# Mutational analysis of a minibinder against a Cryptosporidium GINS subunit domain-containing protein

The binder covers a largely helical surface of a GINS subunit domain-containing protein from Cryptosporidium. This surface has a central strip of small and hydrophobic side chains, bordered by polar residues and by the target's N-terminal segment. All structures and binding effects described here come from computation rather than experiment.

Target sequence: MNNSIHKNPSVDLLNEYKAAGIHQFALYKENQFNDISKININHIESLQYLKPFISNISNGSQYDVAALTHLLCLQQNKIRILALLLKRCNQLKSQRWNNGSKLSDTIKSRISNNERIFFENYDTLINEYNQSISVKLDIPDFDICSNIHCTSMNTQNILCQIRTSGKITRTYLCNSNKLEAYDIDVYFNSGSLSFFKDNEVDQLQRNSLILRLSPDI

Starting binder, 91 residues: MSPKELKRMSEEEIREYANNDVSLEEIADLTMALYYKRKGWDSISSEVDEKIVEAVAEQLILYQLIEDEEEKEEIREMVRERLKEFIKEVL

Predicted structure:
């Protein structure tokens, strides 16, 4: 029954992170990373000490074996730290996809500064991609993370009732030969009826600005 | 991975296996496989070489930050048992 599993900081850190589950972003424990780095530095120093004996003593079995063991242990710590950091980066990517450009205060308190910078760079990359697609395909407000954009050829006018008085910005295309769009602000009174196109209705409904009066699909 | 399978693997294949998360027992096995592959499998003696056992165990003790002497002896015994398995496979 003796399962020779003893405490190893890199294994403990990885297992703690595996156990955290999908609902929690584990705290970045700088001290644990520093402890693992110290262990790796000790292994590197031991290898440097052994180097003259390996180079100068042919068939020195204990020195060769010790050096091999050091290299494997150092590699294991490196692999575990990299796997943990990659998993944390993937969790931050998932936060951008699921929850948009803003991190909650809880997550902000649990990440390192480098992880925050990573998230900001990833957010910038997503926004640049979205802008490029929006321009090239004439799809206003494309967001690869939000939903399936439907700029379909089957755009229909849908009868809707205005729930909240206010301004609604409507986008018009100039013509099919130009990828230009212009916005017109239209003011609506609560309770009035108006026709909106398919691509307008989804956003306006999500913002609770209109009520669709006929079932679609 | 058994000593038989490790004996058949190339040094590059063993190093690629080590690119995965492995146990303490596997670190000992991989170390012995790499060592005897370089020296030749006919260099393994029928008796457990305690110098090799201690050299591997001391590095694993450092790797695990073990200070308790009973735990250190558990590591030495584990390494000794792994070497015995390689001796059985070769001889």
């Amino acid at each position: 029954m003796n399962n020779s599993i003893h405490k190893n900081p890199s294994v403990d850190l990885l297992n703690e992170y595996k156990a955290a589950g999908i609902h929690q972003f584990a705290l970045y424990k700088e001290n644990q990373f520093n402890d693992i780095s110290k262990i790796n530095i000790n292994h590197i120093e031991s290898l440097q000490y052994l180097k003259p004996f390996i180079s100068n003593i042919s068939n020195g079995s204990q020195y060769d074996v010790a050096a091999l063991t050091h290299l494997l242990c150092l590699q294991q710590n490196k692999i575990r730290i990299l796997a943990l950091l990659l998993k944390r980066c993937n969790q931050l990517k998932s936060q951008r996809w699921n929850n948009g450009s803003k991190l909650s205060d809880t997550i902000k308190s649990r990440i390192s500064n480098n992880e925050r910078i990573f998230f900001e760079n990833y957010d910038t990359l997503i926004n640049e991609y979205n802008q490029s697609i929006s321009v090239k395909l004439d799809i206003p407000d494309f967001d690869i993370c939000s939903n399936i954009h439907c700029t379909s050829m089957n755009t229909q006018n849908i009868l809707c009732q205005i729930r909240t008085s206010g301004k609604i910005t409507r986008t018009y295309l100039c013509n099919s030969n130009k990828l230009e769009a212009y916005d017109i602000d239209v003011y609506f009174n609560s309770g009035s009826l108006s026709f909106f196109k398919d691509n307008e209705v989804d956003q306006l409904q999500r913002n609770s600005l209109i009520l669709r009066l006929s079932p679609d699909i | 991975m058994s000593p038989k399978e490790l004996k058949r693997m190339s040094e590059e294949e063993i190093r690629e296996y080590a690119n995965n998360d492995v146990s303490l027992e596997e670190i000992a096995d991989l170390t012995m496989a790499l060592y005897y592959k370089r020296k030749g499998w006919d260099s393994i003696s029928s008796e457990v070489d305690e110098k090799i056992v201690e050299a591997v165990a001391e590095q694993l003790i450092l790797y695990q930050l073990i200070e308790d002497e009973e735990e250190k002896e558990e590591i030495r015994e584990m390494v000794r048992e792994r070497l015995k398995e390689f001796i059985k496979e070769v001889l």

Each trial mutates the running best, initially the starting binder, and is compared with it.

## Trial 1: V22P, L30A, I52L

Binder Val22, in a loop, packs against target Gln76 and hydrogen-bonds to it through the backbone. Binder Leu30 grazes target Leu72, and binder Ile52 rests on target Val65. The variant ranks far worse and yields no reliable complex. Proline lacks a backbone NH and may disturb the loop, although the three effects cannot be separated.

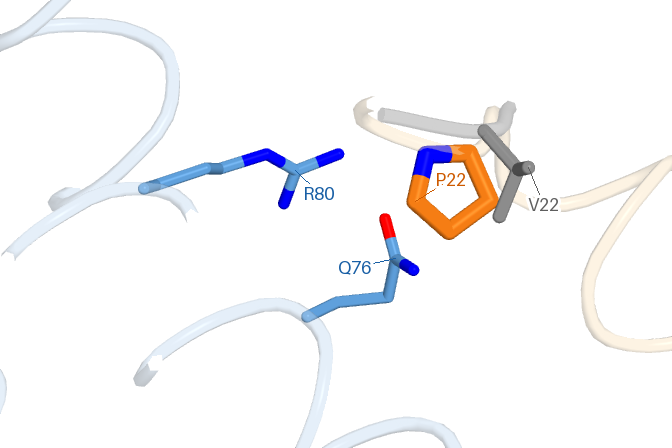
V22P overlaid on the earlier pose near target Gln76 and Arg80, with the old side chain gray, the new one orange and target residues blue. Throughout, dashed lines are the polar contacts of just the one model drawn; the discussion ignores those that don't recur across predictions.

## Trial 2: E71L, E74R

In binder helix 5, Glu71 lies against target His6, while Glu74 has no stable contact. The pair is predicted to be severely damaging, leaving no dependable pose. Losing negative charge near the target's N-terminal segment, which includes Lys7, may be responsible.

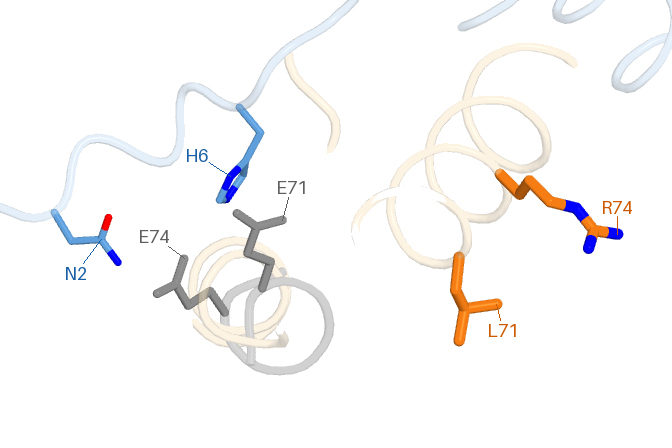
E71L and E74R overlaid on the earlier pose, with target Asn2 and His6.

## Trial 3: R15K, I75V

Binder Arg15 only brushes target Gln75, as binder Ile75 does target His6. The ranking is essentially unchanged, and the starting binder is retained. Lys15 keeps its marginal contact and Val75 has none that persists, consistent with conservative changes at the periphery.

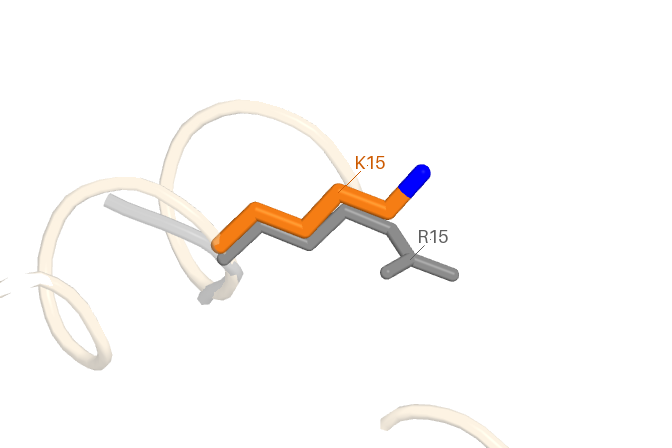
R15K, with no target residue near enough to draw.

## Trial 4: Q59A, L62E

In binder helix 4, Gln59 packs against target Ala66, Thr69 and His70 and hydrogen-bonds to His70. Binder Leu62 sits on target His43. This variant is predicted to bind far more tightly and becomes the running best.

Binder Ala59 still meets target Thr69 and His70, and binder Ala55 now reaches target Ala66. The new Glu62 packs against target Asn42 and His43 and hydrogen-bonds to the His43 backbone and to Ser46. A carboxylate probably suits this polar patch better than leucine, and alanine may ease the helix's fit, but neither mutation is tested alone.

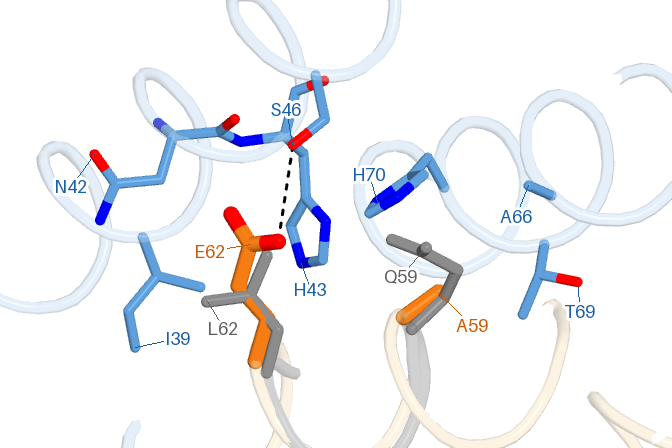
Q59A and L62E with target Asn42, His43, Ser46, Ala66, Thr69 and His70.

## Trial 5: L65G, K84E

Binder Leu65, in a loop, covers target Pro9 and Ile39, whereas binder Lys84 has no lasting contact. The mutations are predicted to be tolerated, without displacing the running best. Neither new residue engages the target steadily, so the leucine's packing appears dispensable.

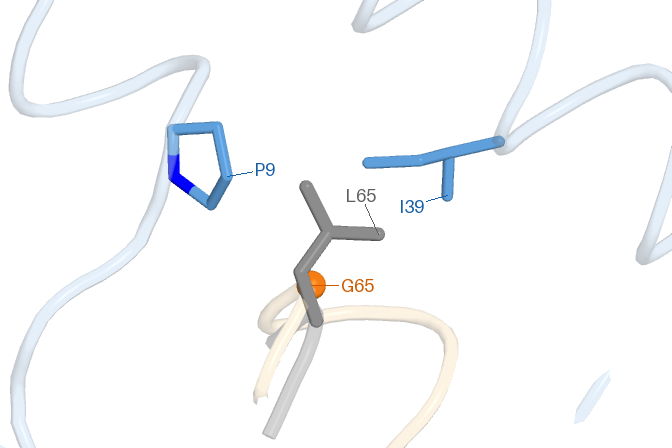
L65G with target Pro9 and Ile39.

## Trial 6: Y35L, I52L

Tyr35 in binder helix 3 lies across target Ser61, Asp64 and Val65, and binder Ile52 also contacts Val65. The variant ranks about level and is not kept. Both leucines pack against target Ser61 and Val65, and binder Lys39 gains a salt bridge to target Asp64. Keeping a hydrophobic cover on the valine may be sufficient.

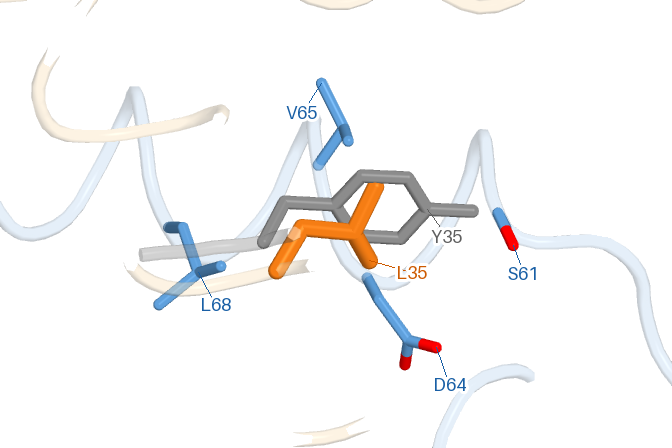
Y35L with target Ser61, Asp64, Val65 and Leu68.

## Trial 7: E16D, N19S, Q64G

Binder Glu16 makes no steady contact, and binder Asn19 hydrogen-bonds to target Gln75. Binder Gln64 packs along target His6, Lys7 and Asn8, bonding to the Asn8 backbone. Predicted binding hardly changes, and the running best stands. Ser19 and Gly64 only graze the target, suggesting that the lost hydrogen bonds contribute little.

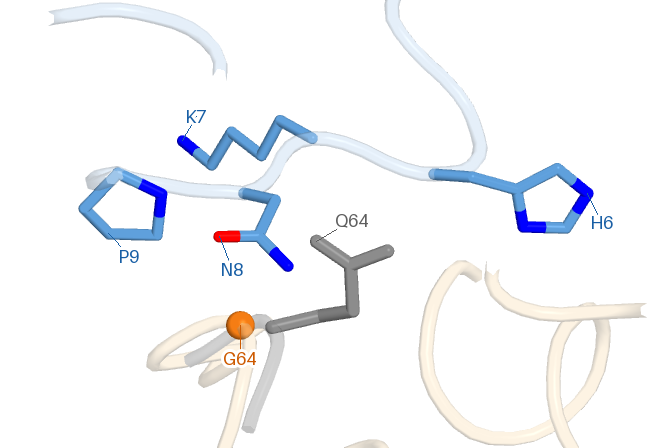
Q64G with target His6, Lys7, Asn8 and Pro9.

## Trial 8: I27E, E81M

Ile27 in binder helix 3 nestles against target Leu72, Cys73 and Gln76, while binder Glu81 has no regular partner. Much weaker binding is predicted. The pose shifts, Glu27 retains only Gln76, and binder Val22 loses its hold on target Gln76 and Arg80. Since Met81 also makes no steady contact, the likelier cause is a charge placed on a hydrophobic patch.

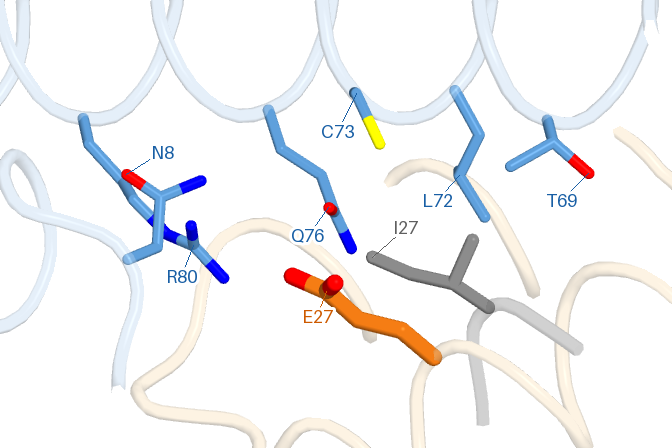
I27E with target Leu72, Cys73, Gln76 and Arg80.

## Trial 9: V22I, V56I, Q64M

Binder Val22 forms backbone hydrogen bonds with target Gln76 and Arg80, binder Val56 touches target Val65, and binder Gln64 lines target residues 6 to 8. The set is predicted to be tolerated but is not carried forward. Ile22 preserves the Gln76 contacts, Ile56 stays on Val65, and Met64 packs against target Ile5 and Asn8. The isoleucines probably fit because they retain valine's branched, nonpolar character.

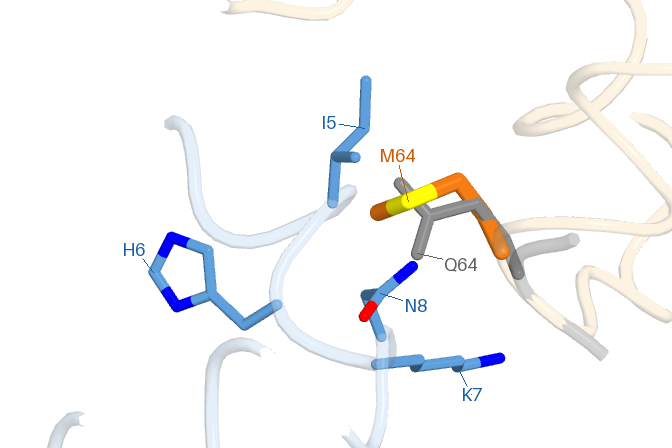
Q64M with target Ile5, His6, Lys7 and Asn8.

## Trial 10: K39L, L65M

Binder Lys39 skims target Ser61, and binder Leu65 rests on target Pro9 and Ile39. The result ranks alongside the running best, which remains in place. Met65 keeps the same partners, and Leu39 reaches target Asn59 and Gly60. Extra packing at this edge seems to add little.

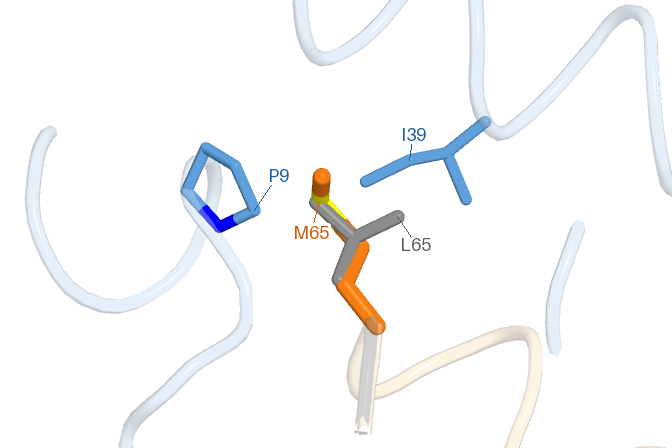
L65M with target Pro9 and Ile39.

## Trial 11: N19S, V22P, Q64G

Binder Asn19 bonds to target Gln75, binder Val22 to target Gln76 and Arg80, and binder Gln64 to target Asn8. The combination ranks worse. Ser19 and Gly64 again make only faint contact. Pro22 still packs against Gln76, but its backbone hydrogen bonds disappear, as does that of binder Asn20. Because N19S and Q64G are tolerated in trial 7, proline's disruption of the loop is the probable cause.

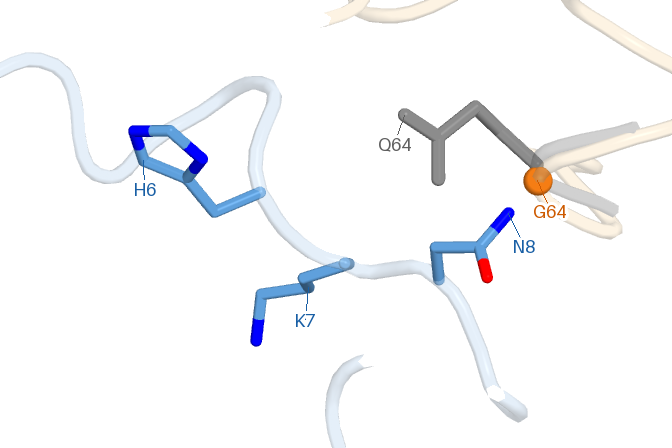
Q64G with target His6, Lys7 and Asn8.

## Trial 12: E62L, Q64M

Binder Glu62 hydrogen-bonds to target His43 and Ser46, and binder Gln64 contacts target residues 6 to 8. The change is predicted to be highly damaging, and no credible complex emerges. Q64M is tolerated in trial 9, which points to the loss of the glutamate. Leucine does permit a pose in the starting binder, so its effect may depend on the residue at binder position 59.

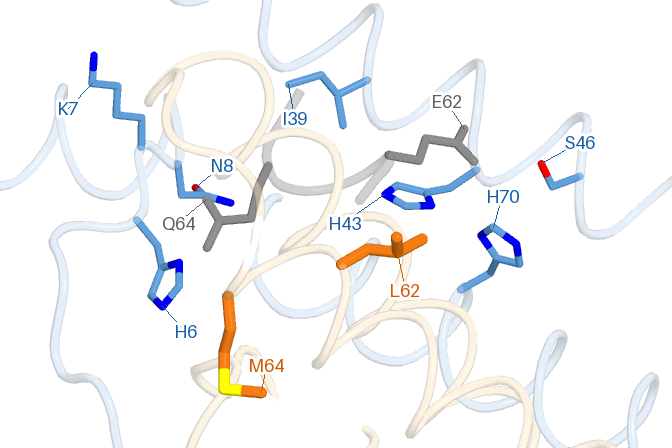
E62L and Q64M overlaid on the earlier pose, with target His6, Lys7, Asn8, His43 and Ser46.

## Trial 13: N20Y, I27A, Y35R

The backbone of binder Asn20 bonds to target Gln76. Binder Ile27 covers target Leu72, Cys73 and Gln76, and binder Tyr35 covers target Ser61, Asp64 and Val65. The variant is predicted to bind much more weakly. Tyr20 keeps the backbone bond, but Ala27 reaches only Leu72 and Arg35 only Val65. Reduced hydrophobic packing along helix 3 is a plausible explanation, with each mutation's share unknown.

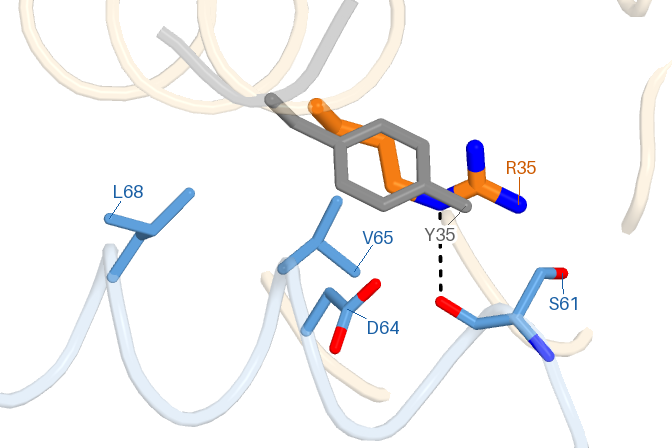
Y35R with target Ser61, Asp64, Val65 and Leu68.

## Trial 14: L24K, L60F, M78K

Binder Leu24 lightly touches target His6, binder Leu60 packs against target Thr69, and binder Met78 has no stable contact. This design ranks far worse, with no trustworthy pose. Phenylalanine may crowd the central strip, or the lysines may destabilize the binder's own hydrophobic packing.

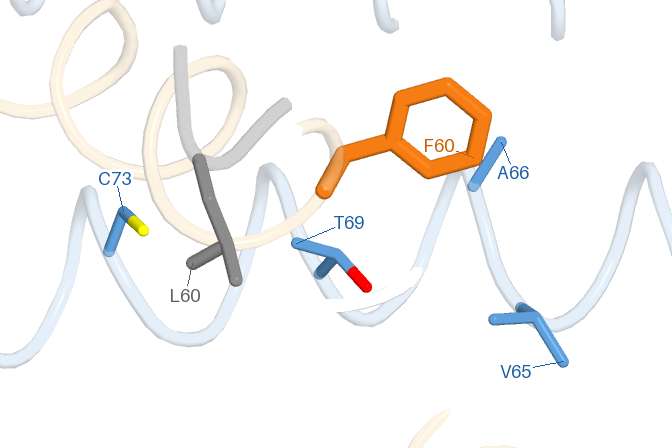
L60F with target Val65, Ala66, Thr69 and Cys73.

## Trial 15: A18T, Q64N

Binder Ala18 makes a backbone hydrogen bond to target Gln76, and binder Gln64 makes one to the backbone of target Asn8. The pair is predicted to be neutral and is not adopted. Thr18 adds packing on target Leu72, Asn64 bonds to the backbone of target Ile5 and Asn8, and binder Glu71 forms a salt bridge with target Lys7. Why these additions bring no gain is unclear.

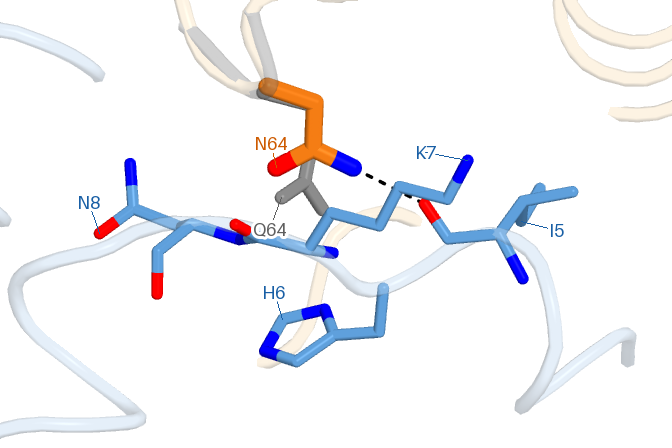
Q64N with target Ile5, His6, Lys7 and Asn8.

## Trial 16: N20L, E62L, E81M

Binder Asn20 bonds to target Gln76 through its backbone, binder Glu62 engages target Asn42, His43 and Ser46, and binder Glu81 lacks a steady partner. The ranking is far worse, and no convincing complex forms. E62L is shared with trial 12, strengthening the inference that the glutamate matters, though the other mutations may contribute.

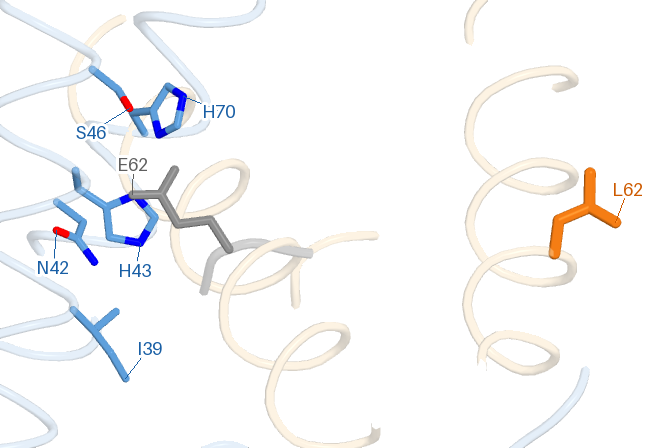
E62L overlaid on the earlier pose, with target Asn42, His43, Ser46 and His70.

## Trial 17: L24Y, L60Q, Q64H

Binder Leu24 brushes target His6, binder Leu60 sits on target Thr69, and binder Gln64 runs along target residues 6 to 8. Together the mutations are predicted to be strongly damaging. Tyr24 stays marginal, His64 bonds to the backbone of target Lys7, and Gln60 scarcely reaches Thr69. Position 64 accepts varied residues elsewhere, making lost packing at 60 a reasonable suspect, although position 24 also changes here and in trial 14.

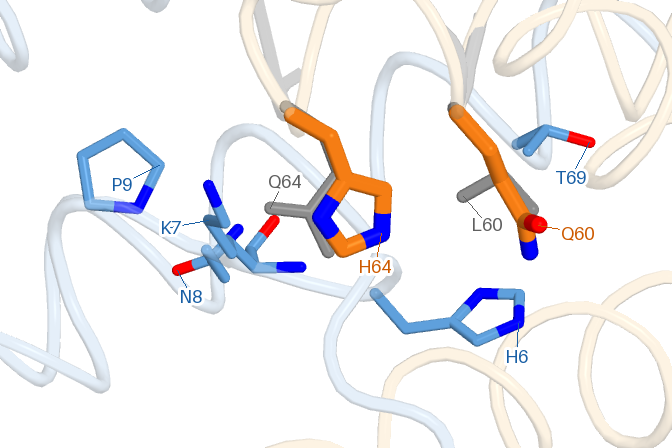
Q64H and L60Q, with the old binder overlaid on the new pose, near target His6, Lys7, Asn8 and Thr69.

## Trial 18: N19S, K51G, M78F

Binder Asn19 hydrogen-bonds to target Gln75, binder Lys51 leans on target Gln62, and binder Met78 makes no persistent contact. The set is predicted to be advantageous and becomes the running best.

Ser19 and Gly51 make only slight contact. Phe78 and binder Leu24 now pack against target Ile5, while binder Gln64 shifts its backbone partners from target Asn8 to Ser4 and Ile5. A hydrophobic cluster around Ile5 may explain the gain, but Phe78 is not tested alone, and Ile5 contacts bring no benefit in trials 9 and 15.

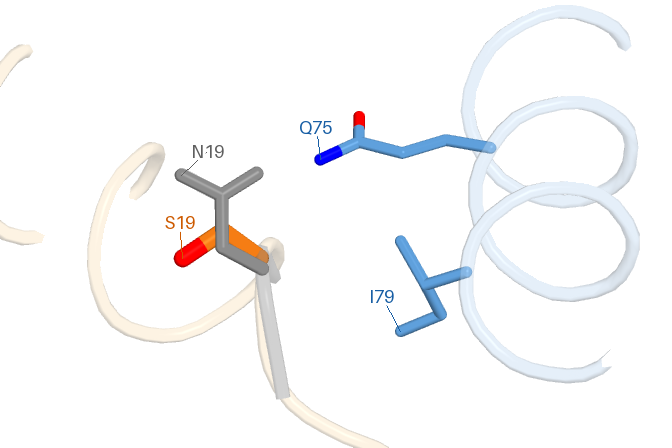
N19S with target Gln75 and Ile79.

## Final design

The best design overall carries Q59A and L62E from trial 4, plus N19S, K51G and M78F from trial 18. It ranks far better than the starting binder and has a confidently predicted interface.

Final sequence: MSPKELKRMSEEEIREYASNDVSLEEIADLTMALYYKRKGWDSISSEVDEGIVEAVAEALIEYQLIEDEEEKEEIREFVRERLKEFIKEVL

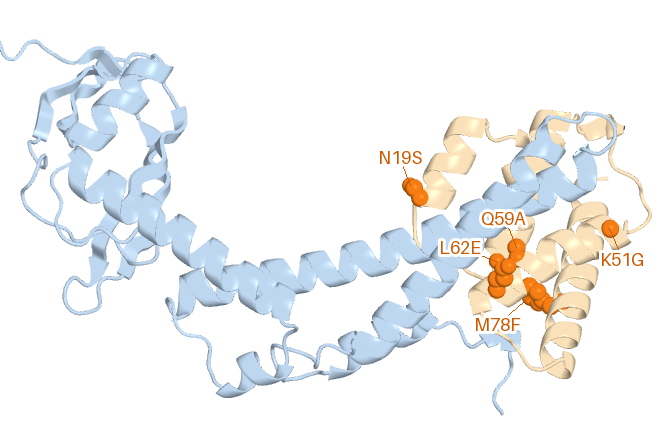
The whole final complex, with the target pale blue, the binder pale orange and side chains that differ from the start as orange spheres.

## What the target favors

The predictions favor hydrophobic coverage of the central strip: isoleucine at binder position 27 against target Leu72 and Cys73, leucine at 60 against target Thr69, and tyrosine or leucine at 35 over target Val65. They also favor glutamate at binder position 62, facing target His43 and Ser46, paired with alanine at 59. Valine or isoleucine at 22 preserves the loop's backbone bonding to target Gln76, and phenylalanine at 78 may help by covering target Ile5. Binder positions 19, 64 and 65 are comparatively permissive.

With the caveat that all were tested in combination, the binder changes to avoid are proline at 22, a charged or small residue at 27, phenylalanine or glutamine at 60, leucine at 62 alongside Ala59, and joint replacement of Glu71 and Glu74.